The target is a bacterial TfoX N-terminal domain-containing protein: MIDPDRIARYERLVASNSNFELKGKNMLFTSVNGYMFSQLNKAGELGIRLSKEDGEEFIKTYQSSLFKSYGAVMRGYVVLPDSMLDNTALAAKFLQKSYEFVLSLPPK

The starting antibody Fv, with heavy (HC) and light (LC) chains each numbered sequentially, is: VH: QVQLQQSGPELVKPGASVKMSCKASGYTFTSSFMGWVKQRTGQGLEWIGEIYPRYGVTYYNEKFKDKATLTADKSSNTAYMQLSSLTSEDSAVYFCARAEKPGVLAFFYWGQGTTVTVSS VL: DIELTQSPASLSASVGETVTITCRASGNILNNLAWYQQKQGKSPQLLVYKASKLADGVPSRFSGSGSGTQYSLKINSLQPEDFGSYYCQHLYGGPPITFGGGTKLEIK

All structures and binding effects described here come from computation, not experiment.

## HC position 55

HC p.Tyr55Phe ranks lower than the starting design. In CDR-H2, the tyrosine lies against the target's helical Pro4, Ile7 and Ala8. Phenylalanine keeps the ring but yields no reliable pose. That suggests the hydroxyl matters, although the starting contacts don't show why.

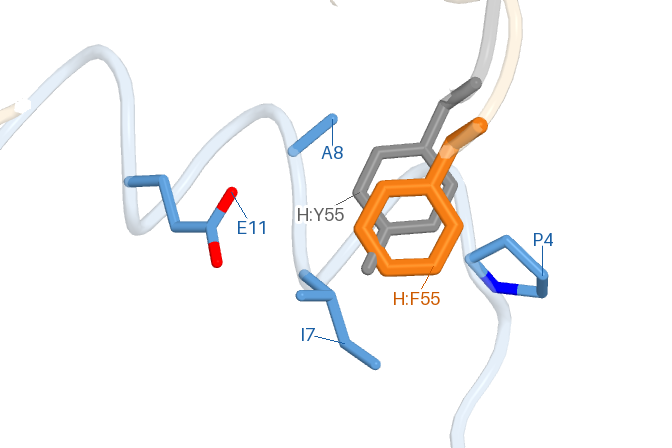
HC p.Tyr55Phe near target Pro4, Ile7, Ala8 and Glu11, with the old side chain gray, the new one orange and target residues blue. The close-ups each come from a single predicted structure, whose polar contacts are dashed; a bond that most other predictions lack is treated as absent in the text.

## HC positions 33 and 105

Together, HC p.Phe33Tyr and p.Leu105Tyr score below the starting design. HC Phe33 in CDR-H1 rests on target Arg12, and HC Leu105 in CDR-H3 on target Ala15. The variant cannot be placed confidently. Extra bulk or polarity may fit poorly here, but either replacement could be responsible.

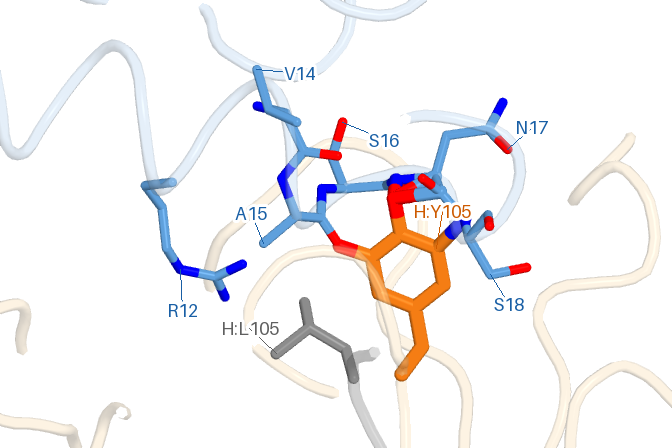
HC p.Leu105Tyr beside target Arg12, Ala15 and Ser16.

## LC position 32

LC p.Asn32Ser ranks about level with the starting design, which remains the current lead. The CDR-L1 asparagine hydrogen-bonds to target loop residues Asn17 and Ser18. Serine gives up Asn17 but bonds to the backbone of target Ser16 and Ser18, while HC Leu105 gains packing on target Arg12. These trades apparently balance.

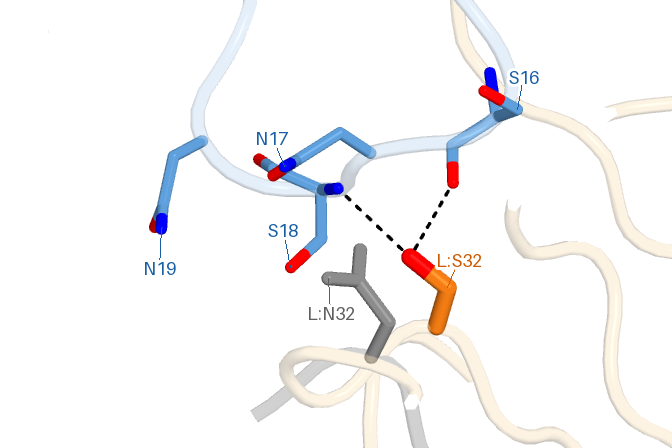
LC p.Asn32Ser with target Ser16, Asn17 and Ser18.

## HC position 50 and LC position 30

With HC p.Glu50Gln and LC p.Leu30Met, the modelled interaction gets weaker. HC Glu50 forms a salt bridge with target Arg12, while LC Leu30 touches target Gln96 and bonds through its backbone to target Asn19. No dependable pose emerges. Losing the charge is a plausible cause, but methionine's effect cannot be separated from it.

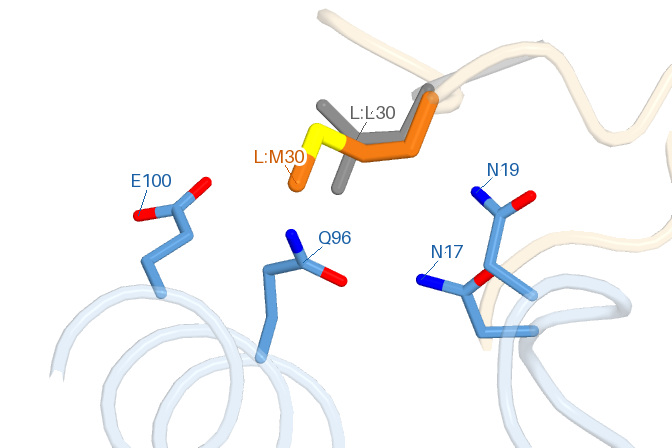
LC p.Leu30Met, overlaid on the earlier design's pose, near target Asn19 and Gln96.

## LC position 32 again

LC p.Asn32Leu scores below the current lead, and its placement is uncertain. Leucine is close to asparagine in size, but its side chain cannot hydrogen-bond to target Asn17 or Ser18. Since serine is tolerated, polarity probably counts for more than shape here.

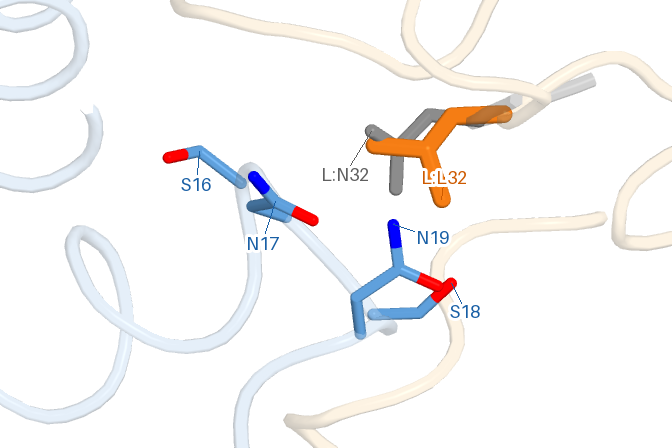
LC p.Asn32Leu facing target Asn17 and Ser18.

## LC position 92

The LC p.Tyr92Leu variant is predicted to bind more weakly. The CDR-L3 tyrosine packs against target Asn17, whereas leucine produces no trustworthy pose. A flat ring with a polar tip may suit this polar loop better than a branched hydrocarbon does.

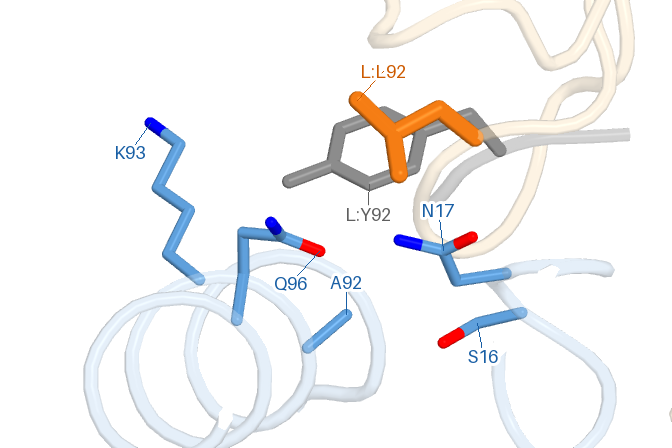
LC p.Tyr92Leu near target Asn17, Ala92 and Gln96.

## LC position 95

LC p.Pro95Gln ranks lower. The proline only grazes target Arg12, so direct contact hardly explains the drop, and the variant has no convincing pose. Proline restricts the backbone and may help hold CDR-L3 in shape.

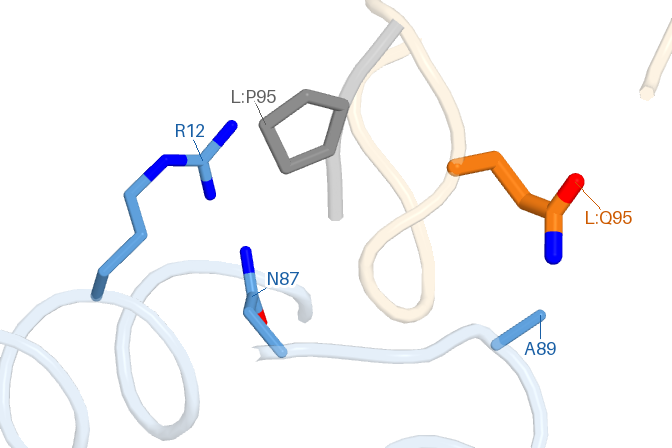
LC p.Pro95Gln, superimposed on the earlier design's pose, near target Arg12 and Ala89.

## HC position 104

HC p.Val104Thr scores above the current lead and replaces it. The CDR-H3 valine has no consistent target contact, while threonine makes a backbone-to-backbone hydrogen bond with target Ala15. HC Leu105 now packs against target Arg12, LC Tyr92 bonds to the backbone of target Ala92, and LC Gly93 adds a bond to target Ser16. Threonine's hydroxyl makes none of these contacts, so the benefit may come from how the loop settles.

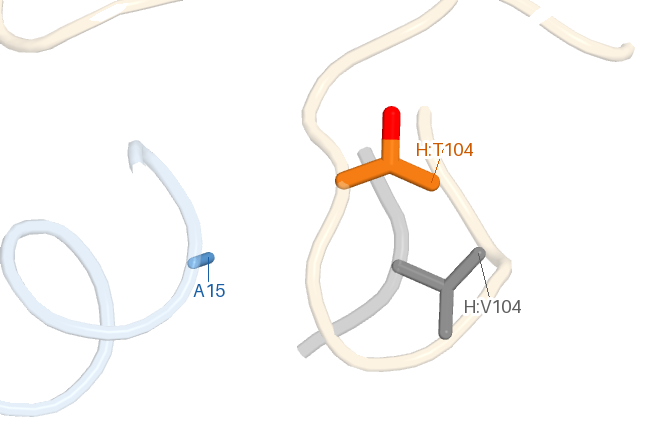
HC p.Val104Thr next to target Ala15.

## HC position 59

HC p.Tyr59Asp ranks far lower. The CDR-H2 tyrosine packs against target Arg12, and without it no credible pose is found. An acid near arginine sounds attractive, but short aspartate probably cannot replace the ring's broad surface, and it is costly to strip of water.

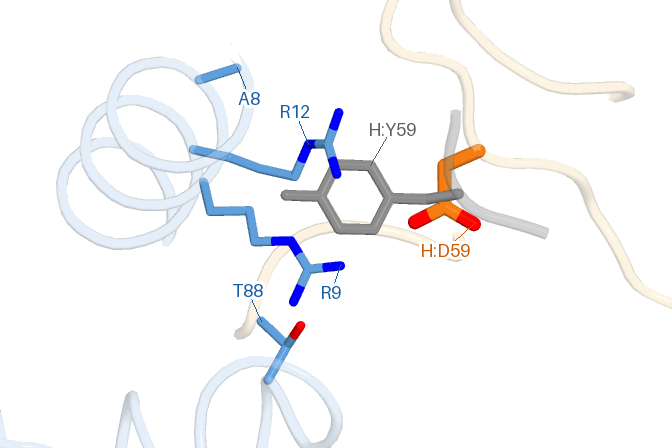
HC p.Tyr59Asp near target Arg9 and Arg12.

## HC position 52

HC p.Tyr52Gln is predicted to bind much more tightly and becomes the current lead. The CDR-H2 tyrosine touches target Ala8 and Glu11 and hydrogen-bonds to the latter. Glutamine keeps the Ala8 packing and bonds to that residue's backbone. HC Tyr55 takes over both packing and bonding with target Glu11, and HC Phe33 reaches target Ala15. The slimmer side chain seems to let its neighbours fit the helix better.

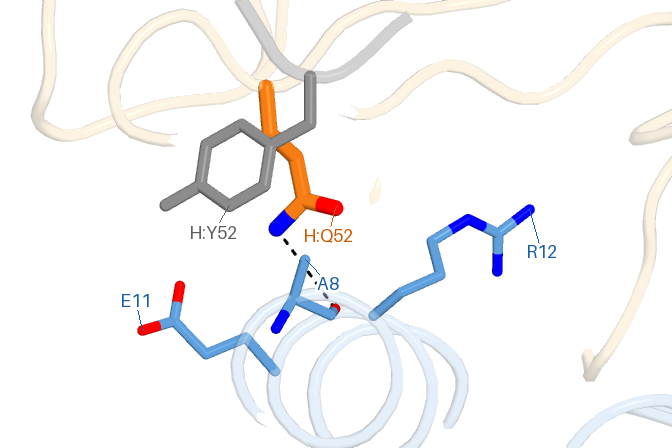
HC p.Tyr52Gln against target Ala8, Glu11 and Arg12.

## LC position 94

The modelled interaction weakens with LC p.Gly94Thr. In the current lead, this CDR-L3 glycine makes a backbone hydrogen bond to target Thr88. Threonine instead packs against target Ala89, and LC Pro95 meets target Thr88, but LC Gly93 loses its backbone bond to target Arg12. Glycine's flexibility likely permits bonds worth more than the added packing.

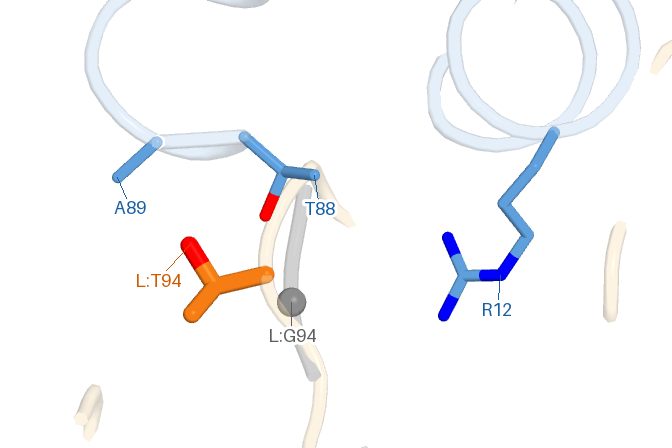
LC p.Gly94Thr with target Arg12, Thr88 and Ala89.

## LC positions 30 and 91

Combined, LC p.Leu30Tyr and p.Leu91Thr rank higher, and both are carried forward. LC Tyr30 keeps leucine's contact with target Gln96 and restores the backbone bond to target Asn19, which the lead had lost. LC position 91 only brushes target Ser16 either way. HC Glu50 loses packing on target Arg12 but keeps the salt bridge. The restored bond may help, though neither replacement is tested alone.

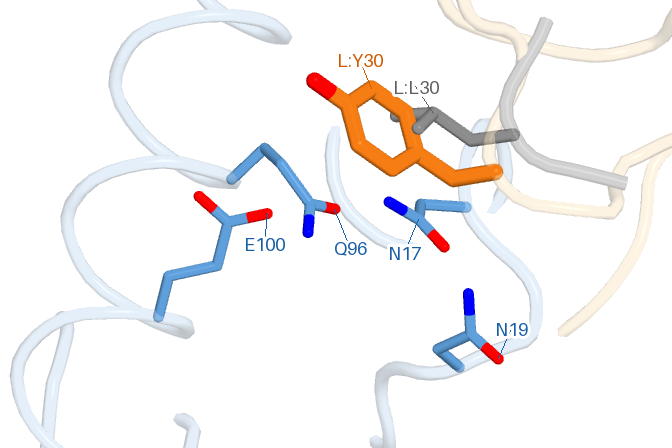
LC p.Leu30Tyr near target Asn19, Gln96 and Glu100.

## HC position 52 again

HC p.Gln52Arg scores far below the current lead. Arginine forms a salt bridge with target Glu11 but abandons glutamine's contacts with target Ala8. HC Tyr55 loses its hold on target Glu11, and HC Phe33 leaves target Ala15, although HC Glu50 regains packing on target Arg12. Like the original tyrosine, arginine appears to claim Glu11 at its neighbours' expense.

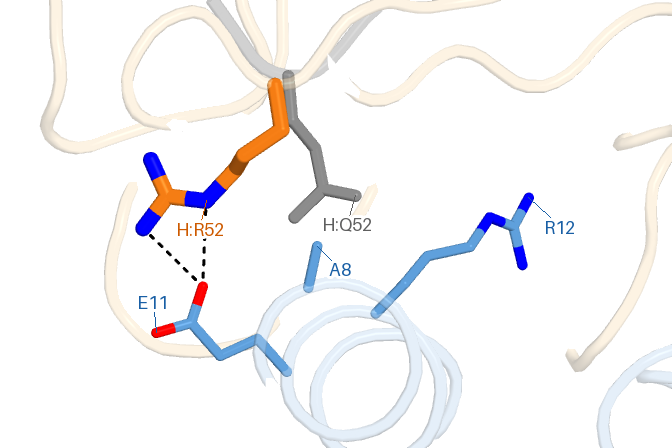
HC p.Gln52Arg beside target Ala8, Glu11 and Arg12.

## LC position 32 in the new background

LC p.Asn32Ser leaves the modelled interaction about unchanged and is not kept. Of asparagine's contacts, serine retains only the bond to the target Ser18 backbone, and LC Asn31 adds a backbone bond to that residue. LC Tyr30, LC Tyr92 and HC Phe33 lose contacts with target Asn19, Ala92 and Ala15, respectively. The contacts don't explain why this costs so little.

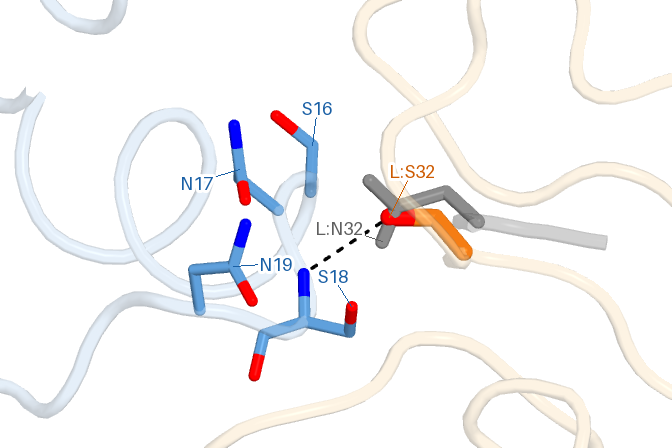
LC p.Asn32Ser alongside target Asn17, Ser18 and Asn19.

## HC position 55 again

HC p.Tyr55Asp is predicted to bind more weakly. The tyrosine now covers target Pro4, Ile7, Ala8 and Glu11 and hydrogen-bonds to the last, whereas aspartate touches only Ala8. HC Arg54 gains a salt bridge with target Glu11, but HC Gln52 loses its bond to target Ala8 and HC Phe33 its packing on target Ala15. Taken with the phenylalanine result, this suggests both ring and hydroxyl are useful.

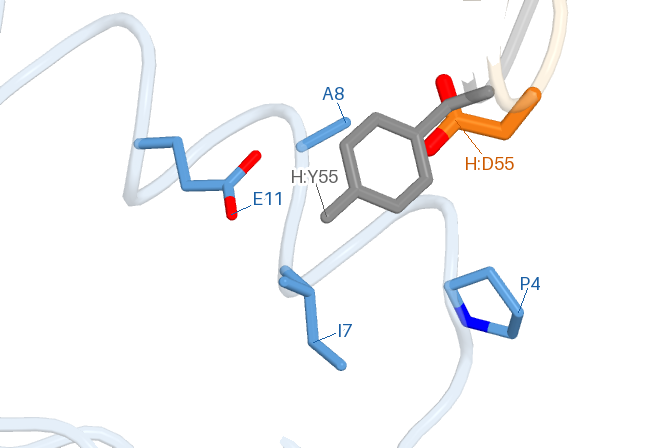
HC p.Tyr55Asp near target Pro4, Ile7, Ala8 and Glu11.

## What the target wants

The best design carries HC p.Tyr52Gln, HC p.Val104Thr, LC p.Leu30Tyr and LC p.Leu91Thr. It ranks far above the start and has a confidently predicted interface.

Its sequence is: VH: QVQLQQSGPELVKPGASVKMSCKASGYTFTSSFMGWVKQRTGQGLEWIGEIQPRYGVTYYNEKFKDKATLTADKSSNTAYMQLSSLTSEDSAVYFCARAEKPGTLAFFYWGQGTTVTVSS VL: DIELTQSPASLSASVGETVTITCRASGNIYNNLAWYQQKQGKSPQLLVYKASKLADGVPSRFSGSGSGTQYSLKINSLQPEDFGSYYCQHTYGGPPITFGGGTKLEIK

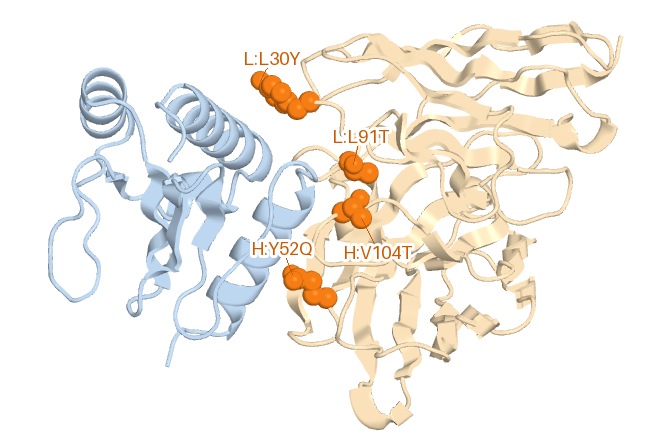
The final complex, with the target pale blue, the binder pale orange and side chains that differ from the start as orange spheres.

Along the target helix from Pro4 to Ser16, the predictions favor tyrosine at HC 55 and a slim, neutral hydrogen-bonding residue at HC 52. They favor keeping target Arg12 surrounded by the charge of HC Glu50 and the packing of HC Phe33, Tyr59 and Leu105, though only Tyr59 is tested alone. Threonine is preferred to valine at HC 104, even though its own contact is not evident in the final interface.

Around the target's Asn17 to Asn19 loop, the predictions favor a small polar residue at LC 32, tyrosine at LC 92, and LC Tyr30 paired with Thr91. LC Gly94 and Pro95 are best retained, probably for loop shape. They disfavor leucine at LC 32 and trading packing for charge: aspartate at HC 55 or 59 and arginine at HC 52 all rank lower, even when a new salt bridge forms.